# Side-chain swaps in an antibody against barrier-to-autointegration factor 1

A helical phenylalanine, flanked by hydrophobic and acidic side chains, marks the site on barrier-to-autointegration factor 1 that this antibody Fv is modelled to cover. All structures and binding effects described here come from computation, and none has been measured.

Target: MSGMSEKFKNFVAESMGDKDATELPGIGSMLAERLTEAGFEKAYHVLGQFLVFGKDEDLFVMWLTESFQASFGQALDCYDCLYRWCDLFL

Starting Fv: VH: QITLKESGPTLVKPTQTLTLTCTVSGFSLADYGMNWIRQPPGKALEWLGVILTFSGTFYNAAFMSRLTITKDNSKNQVVLTMNNMDPVDTATYYCARLFYYDDSVRLDYWGQGTLVTVSS VL: DIQMTQSPSSLSASVGDRVTITCKASQDISDAVAWYQQKPGKAPKLLIYDASKLQTGVPDRFSGSGYGTDFTFTISSLQPEDIATYFCQQDLLVPFTFGQGTKLEIK

Predicted starting complex, target first:
């Protein structure tokens, strides 16, 4: 059995479009609020930073945990989702 | 049925390199992280590190210079390599699966552990 | 690193008693706490995750509560098979860290 959530499956099933950051796995309302305050309101803003890091897991996880107080697990869930989304759509 | 099993040498001499293999079944290493944790006799558990679904690694800084964790998804194997073993490294070594979906994190399945003795 | 301080270090109780073990984190970890049971010579078994959620297959006499820095693990009615060491673990950030454990004995 995959551990993937419905949120994860829904996100990778289609193009990202104009989805809010809260639609990314691992990004709940409080983390999304902190991201929005820094200009990362949309899922594509978070994707942009992921790509600027060159998909580096250490940099992306550290960015979310240190800059936005994400838990390790929240950062991993989001990273996995963006990685797989890029694999399917880019 | 999910299973994890550690294998490798049970006796190692000081300065030698330890190599342990965790063999898994019932799930894919493409979908879960794998941790290594050790427990010295009569002492608390110590987290060593984790290898993630896309082979990224995080290590405990106390061990970072001596540790390498690798995996082979096709063999269902995760390998711990720990250099320059010392008698204080005598412990039971466990592998444990990392679940990190649904806004939740947990070490939900553990191997039985393998005792590694480091003696001169 | 986040330190987990657990108390008491050992505890003796009778079958049917309510048992309480506490764990304190060195910083706010919200609900990022798990509780494990470890019987002699065995691997740890996950009982509670996210401070209060019961792992599948775990009897409901086990429970957890807390948020922030102070966490409590409870066995509502102690059974003979509950002889073990219990410990907390934070999973907010790596390195994951564990409490020193509470050795539970039955009178």
């Amino acid at each position: 059995m995959s551990g993937m959530s419905e949120k994860f499956k829904n996100f990778v099933a289609e193009s990202m479009g104009d989805k809010d950051a809260t639609e990314l796995p691992g990004i709940g309302s409080m983390l999304a609020e902190r991201l929005t305050e820094a200009g990362f309101e949309k899922a594509y803003h978070v994707l942009g930073q992921f790509l600027v890091f060159g998909k580096d897991e250490d940099l992306f996880v550290m960015w979310l945990t240190e800059s936005f107080q994400a838990s390790f697990g929240q950062a991993l869930d989001c990273y996995d989702c963006l990685y797989r989304w890029c694999d399917l759509f880019l | 049925q999910i299973t994890l099993k550690e294998s490798g040498p049970t006796l190692v001499k000081p300065t030698q390199t330890l190599t342990l293999t965790c063999t898994v079944s019932g799930f894919s290493l493409a979908d879960y992280g794998m941790n290594w944790i050790r427990q010295p006799p009569g002492k608390a558990l110590e987290w060593l590190g984790v290898i993630l679904t896309f082979s990224g690694t995080f290590y405990n800084a106390a061990f970072m210079s001596r540790l390498t964790i690798t995996k082979d998804n096709s063999k269902n194997q995760v390998v711990l390599t720990m250099n320059n073993m010392d008698p204080v490294d005598t412990a039971t070594y466990y592998c444990a699966r990392l679940f990190y979906y649904d806004d939740s994190v947990r070490l939900d399945y553990w191997g039985q552990g393998t005792l590694v003795t480091v003696s001169s | 690193d986040i330190q987990m301080t657990q108390s008491p270090s050992s505890l003796s109780a009778s079958v049917g008693d309510r048992v309480t073990i506490t764990c304190k984190a060195s910083q706010d970890i919200s609900d990022a706490v798990a509780w494990y049971q470890q019987k002699p010579g065995k691997a740890p078994k996950l009982l509670i995750y996210d401070a209060s959620k019961l792992q599948t297959g775990v009897p409901d006499r086990f429970s957890g509560s807390g948020y922030g820095t102070d966490f409590t693990f409870t066995i509502s009615s102690l059974q003979p098979e509950d002889i073990a060491t219990y410990f907390c673990q934070q999973d907010l950030l790596v390195p994951f860290t564990f409490g020193q454990g509470t050795k539970l004995e039955i009178k």

Numbering runs sequentially along each chain. Antibody residues carry VH or VL, and unprefixed residues belong to the target. Each design is built on and compared with the baseline, the best design so far.

## VH L98F and VL F96W

VH L98 only grazes F72 and L76, while VL F96 rests against F72. Enlarging both is predicted to be damaging. VH F98 reaches L76 and VL W96 stays on F72, but the VH A30 backbone loses its hydrogen bond to R84, perhaps because the added bulk disturbs the fit.

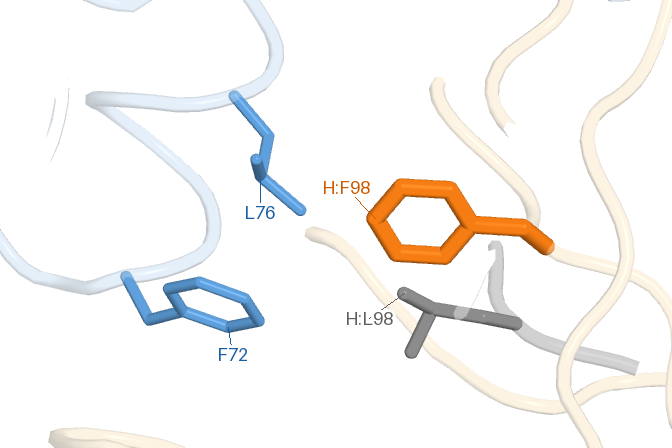
VH L98F beside F72 and L76, with the old side chain gray, the new one orange and target residues blue. Here and below, any dashes link polar atoms that lie close in one sampled model; the text follows the consensus of the predictions, so the two can differ.

## VL L92Y and VL V94Y

VL L92 touches S71 and shares a backbone hydrogen bond with F72, which VL V94 also contacts. Two tyrosines here are predicted to be very harmful. No reliable pose emerges, so crowding around F72 is only a conjecture.

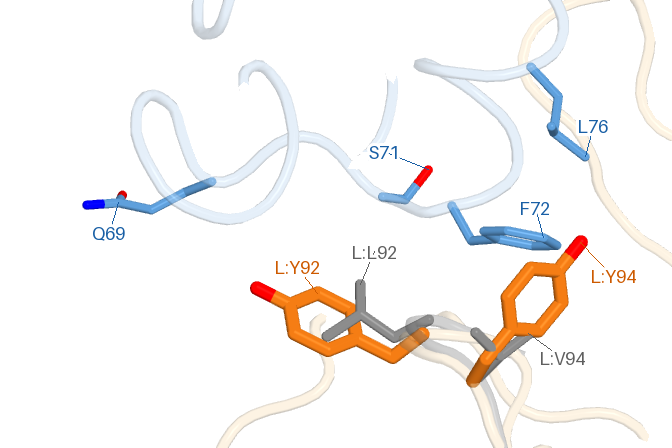
VL L92Y and V94Y, laid onto the earlier pose near Q69, S71, F72 and L76.

## VH Y32W and VH Y100I

VH Y32 hydrogen-bonds to the G3 backbone, and VH Y100 lies across L76, D77 and D80, hydrogen-bonding to the last. The pair is predicted to be advantageous and enters the baseline. VH W32 meets S2, while VH I100 keeps L76 and D77 but releases D80. New backbone hydrogen bonds from VH F54 and VH S55 to E57 may outweigh lost contacts with D80 and R84.

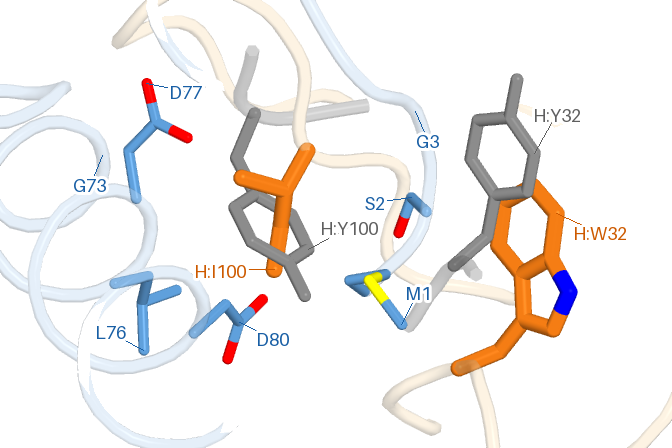
VH Y32W and Y100I with S2, G3, L76, D77 and D80.

## VH T53D and VL V94K

VH T53 brushes E57, and VL V94 sits against F72. Charging both positions is predicted to be tolerated, leaving the baseline unchanged. In a shifted pose, VL K94 retains F72 and forms a salt bridge with D58, possibly offsetting repulsion between VH D53 and D80.

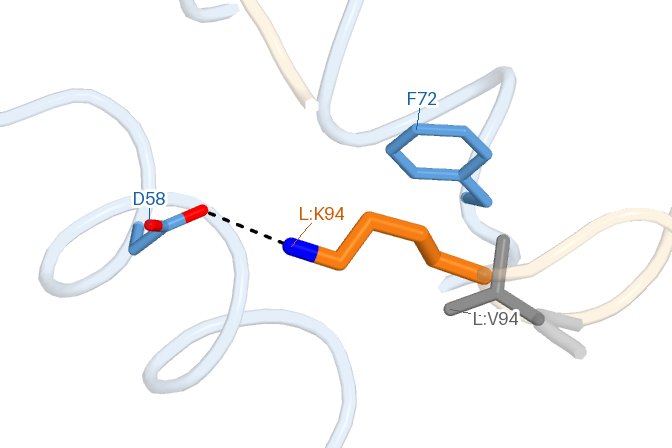
VL V94K with D58 and F72.

## VH T53E and VH Y101R

VH T53 makes little contact, whereas VH Y101 spans G3, M4 and S5. These swaps are predicted to be harmful. VH R101 touches only G3, hydrogen-bonding to its backbone, and VH E53 lies near the acidic E57 and D80. Repulsion and reduced packing could both contribute.

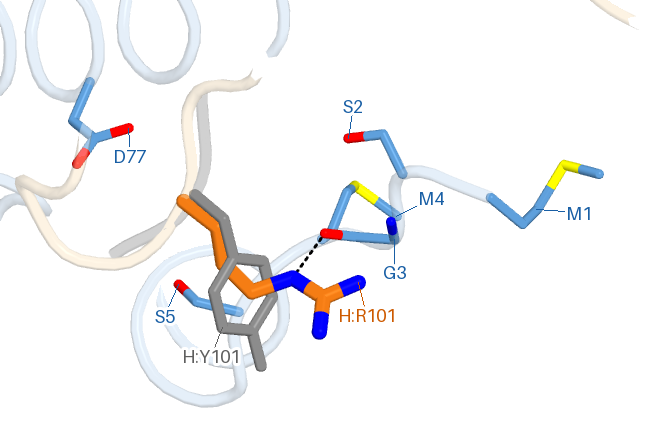
VH Y101R beside G3, M4 and S5.

## VH L52Q and VH D103H

VH L52 contacts E57 and L76. VH D103 touches Q74, hydrogen-bonds to the G26 backbone, and bonds through its own backbone to D77 despite their like charges. Replacing both is predicted to be severely damaging. The pose shifts, VH Q52 trades E57 for D80, and VH H103 keeps only Q74. The cost may lie in the lost hydrogen bonds and in VH F54 leaving E57 and Y79.

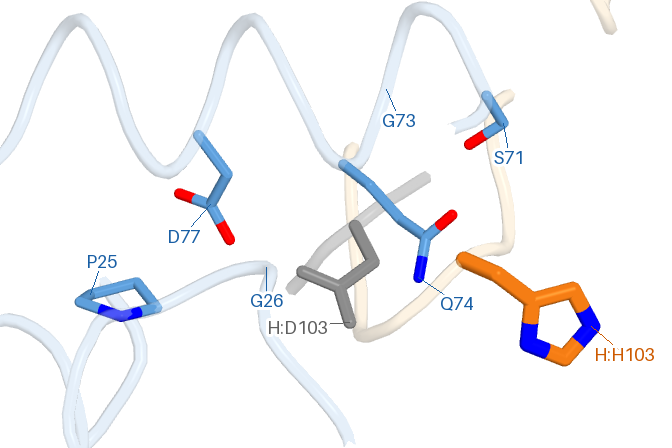
VH D103H near G26, Q74 and D77.

## VH F58Y and VH D103N

VH F58 covers D58, V61 and F72, while VH D103 links G26, Q74 and D77. Though conservative, the combination is predicted to be harmful. VH Y58 adds hydrogen bonds to the D58 and M62 backbones, and VH N103 keeps its hydrogen bonds while shedding the charge. These contacts do not explain the decline.

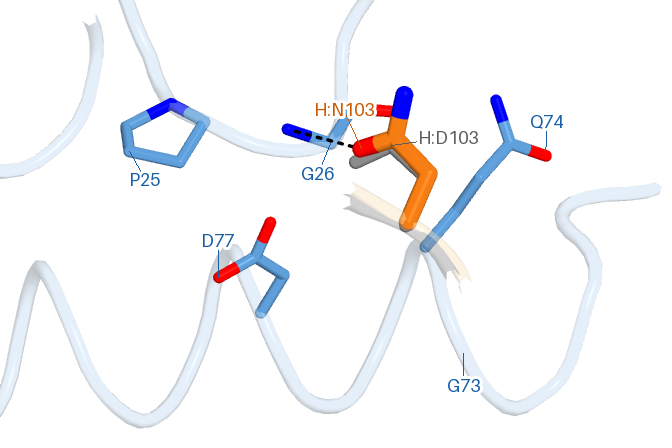
VH D103N with G26, Q74 and D77.

## VH F99Y and VL L92Y

VH F99 leans on S2, and VL L92 engages S71 and the F72 backbone. Tyrosine at both is predicted to be damaging. VH Y99 hydrogen-bonds to the G3 backbone, and VL Y92 preserves the leucine's contacts. Gains and losses elsewhere leave the cause unclear.

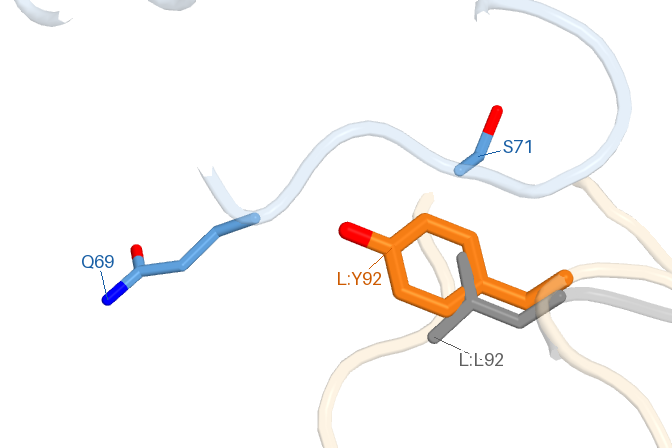
VL L92Y beside Q69 and S71.

## VH F54L and VH D102N

VH F54 lies against E57, Y79 and Y83, and VH D102 touches S5 near the negative D77. This design is predicted to be harmless, with no gain to carry forward. VH L54 retains Y79, Y83 and the backbone bond to E57, suggesting that a ring is dispensable there. VH N102 bonds through its backbone to D77.

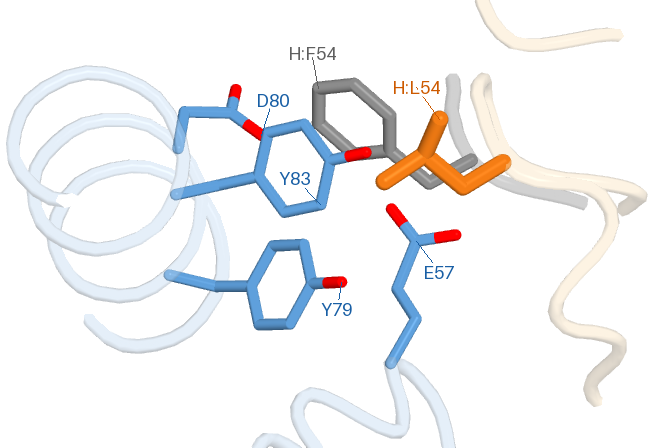
VH F54L among E57, Y79, D80 and Y83.

## VH D31M and VH L98T

In the baseline, VH D31 scarcely reaches M1 and S2, and VH L98 skims F72 and L76. The swaps are predicted to be tolerated, and the baseline stands. VH M31 and VH T98 hydrogen-bond to M1 and S2 respectively, but through their backbones, so the new side chains may add little.

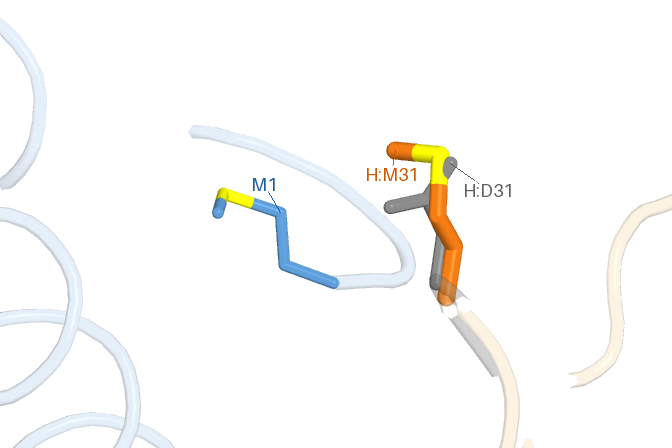
VH D31M beside M1.

## VH G56H and VL L92V

The VH G56 backbone hydrogen-bonds to E57, while VL L92 holds S71 and F72. Together the replacements are predicted to be highly damaging. VL V92 keeps both contacts. VH H56 touches D58 and bonds to E57, but VH F54 and VH S55 lose their backbone bonds to E57. Glycine may allow a turn that histidine distorts.

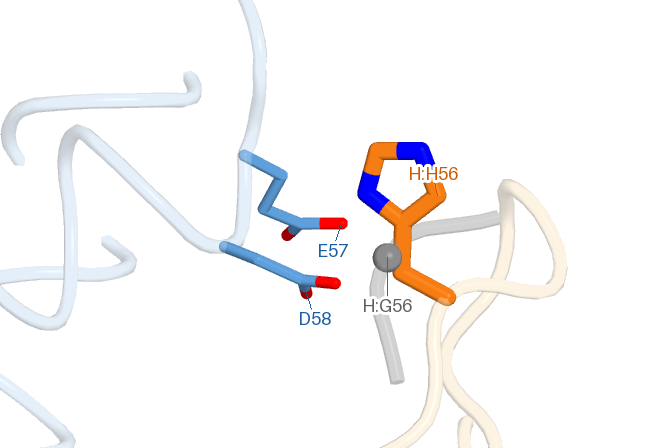
VH G56H with E57 and D58.

## VH D103Y and VL V94I

VH D103 sits among G26, Q74 and D77, and VL V94 adjoins F72. Larger residues at both are predicted to be very harmful. VL I94 still meets F72, but VH Y103 loses G26, and backbone bonds from VH S55 to E57 and VH T57 to D58 disappear. The extra volume may unsettle the wider interface.

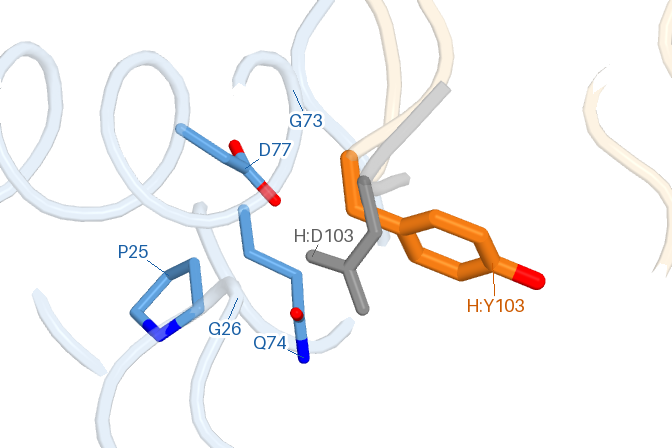
VH D103Y near G26, Q74 and D77.

## VH W32I and VH T53R

VH W32 rests on S2, and VH T53 only glances off E57. This combination is predicted to be helpful and becomes the baseline. VH I32 keeps S2, while VH R53 touches M1 and forms a salt bridge with D80. A long, positive side chain in this acidic patch is the likelier explanation, although neither swap is tested alone.

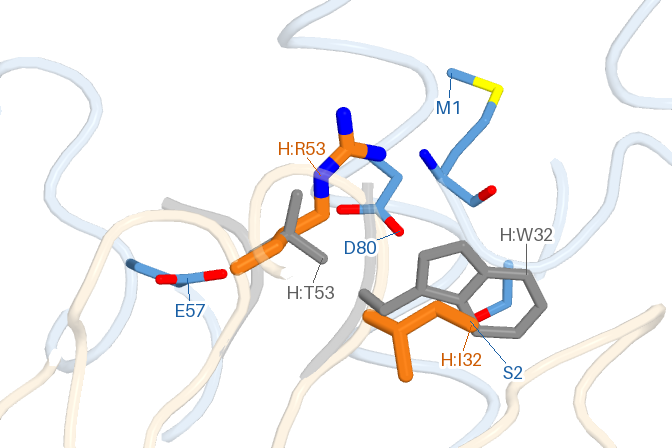
VH W32I and T53R with M1, S2, E57 and D80.

## VH R53Y and VH S55H

VH R53 contacts M1 and pairs with D80, and the VH S55 backbone bonds to E57. Introducing two rings is predicted to be strongly damaging. VH Y53 touches M1 and D80 without a salt bridge, VH H55 finds no stable partner, and VH F54 loses its backbone bond to E57. Losing these polar anchors probably accounts for the drop.

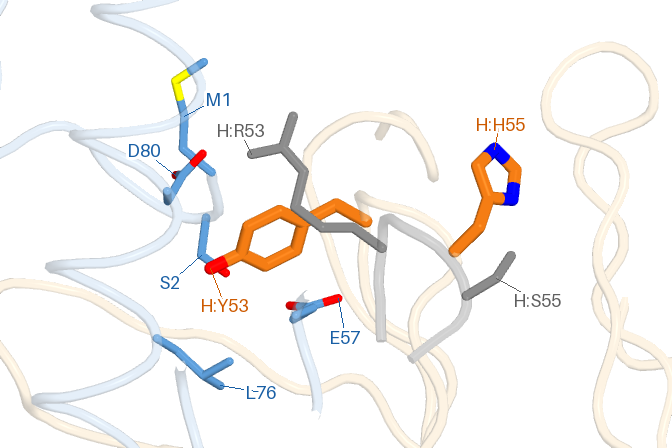
VH R53Y and S55H near M1, E57 and D80.

## VH F54R and VH F99Y

VH F54 contacts E57, Y79 and Y83, and VH F99 meets S2. The change is predicted to be harmless but does not displace the baseline. VH Y99 stays on S2, and VH R54 keeps all three partners while adding a hydrogen bond to Y83. Arginine's long chain apparently substitutes for the ring.

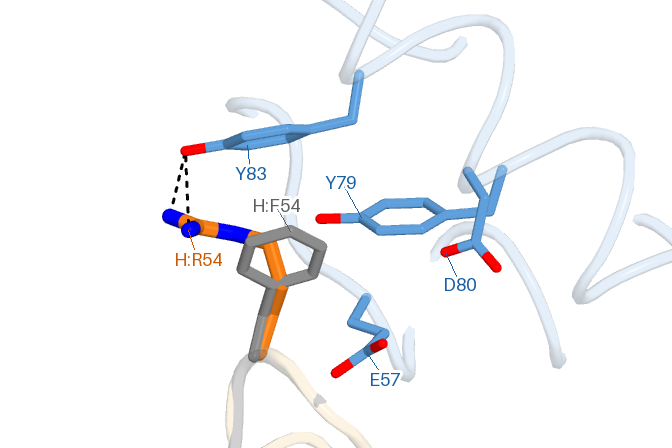
VH F54R among E57, Y79, D80 and Y83.

## VH I32H and VH I100Y

VH I32 touches S2, while VH I100 lies on L76 and makes backbone bonds to S2 and G3. The two swaps are predicted to be advantageous and are kept. VH H32 hardly contacts S2, but VH Y100 covers L76 and regains its hydrogen bond to D80, and VH F58 gains M62. The restored bond may help, although tyrosine's earlier removal also accompanied a gain, so its value may depend on its neighbours.

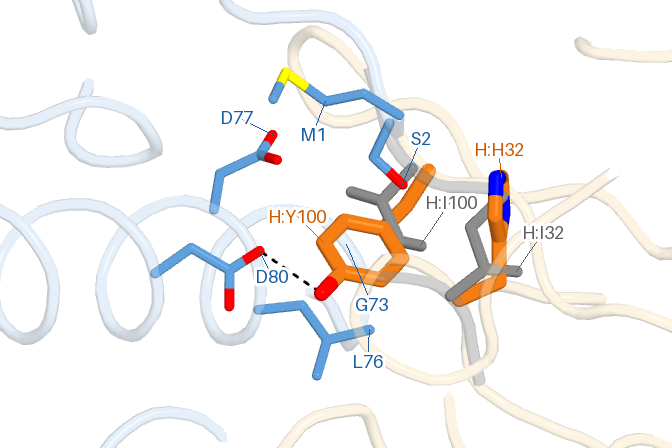
VH I32H and I100Y with S2, L76, D77 and D80.

## VH Y32H and VH T53R in the whole interface

This last design is the best overall. It differs from the start only by VH Y32H and VH T53R, yet its predicted binding is far better, and its interface is modelled with confidence.

Final Fv: VH: QITLKESGPTLVKPTQTLTLTCTVSGFSLADHGMNWIRQPPGKALEWLGVILRFSGTFYNAAFMSRLTITKDNSKNQVVLTMNNMDPVDTATYYCARLFYYDDSVRLDYWGQGTLVTVSS VL: DIQMTQSPSSLSASVGDRVTITCKASQDISDAVAWYQQKPGKAPKLLIYDASKLQTGVPDRFSGSGYGTDFTFTISSLQPEDIATYFCQQDLLVPFTFGQGTKLEIK

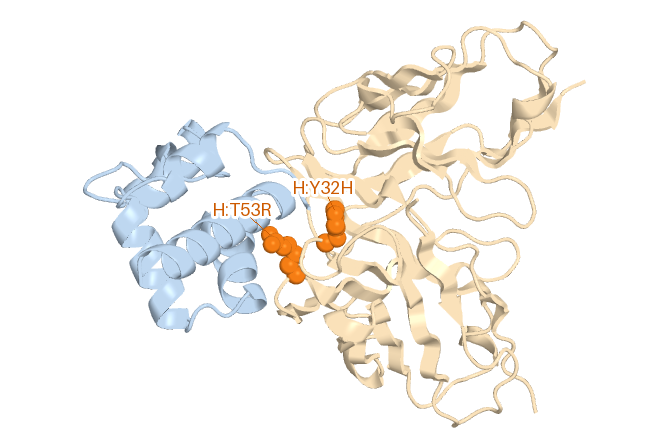
The final complex, with the target pale blue, the binder pale orange and the side chains changed by VH Y32H and T53R as orange spheres.

Because every swap has a partner, preferences at single positions remain inferences. The predictions favor hydrophobic cover around F72 and L76, supplied by VH L52, VH F58, VL L92, VL V94 and VL F96. At D80 they favor a positive charge and a hydrogen-bond donor, VH R53 and VH Y100. They also favor keeping the small VH S55 and VH G56, whose backbones meet E57, the aromatic VH Y101 along G3 to S5, and VH D103 despite its acidic neighbour D77.

There is latitude at VH 54, where phenylalanine, leucine and arginine all reach Y79 and Y83. The changes to avoid are those that add bulk to the VH 55–56 turn, remove the positive charge at VH 53, or replace VH D103 or VL L92.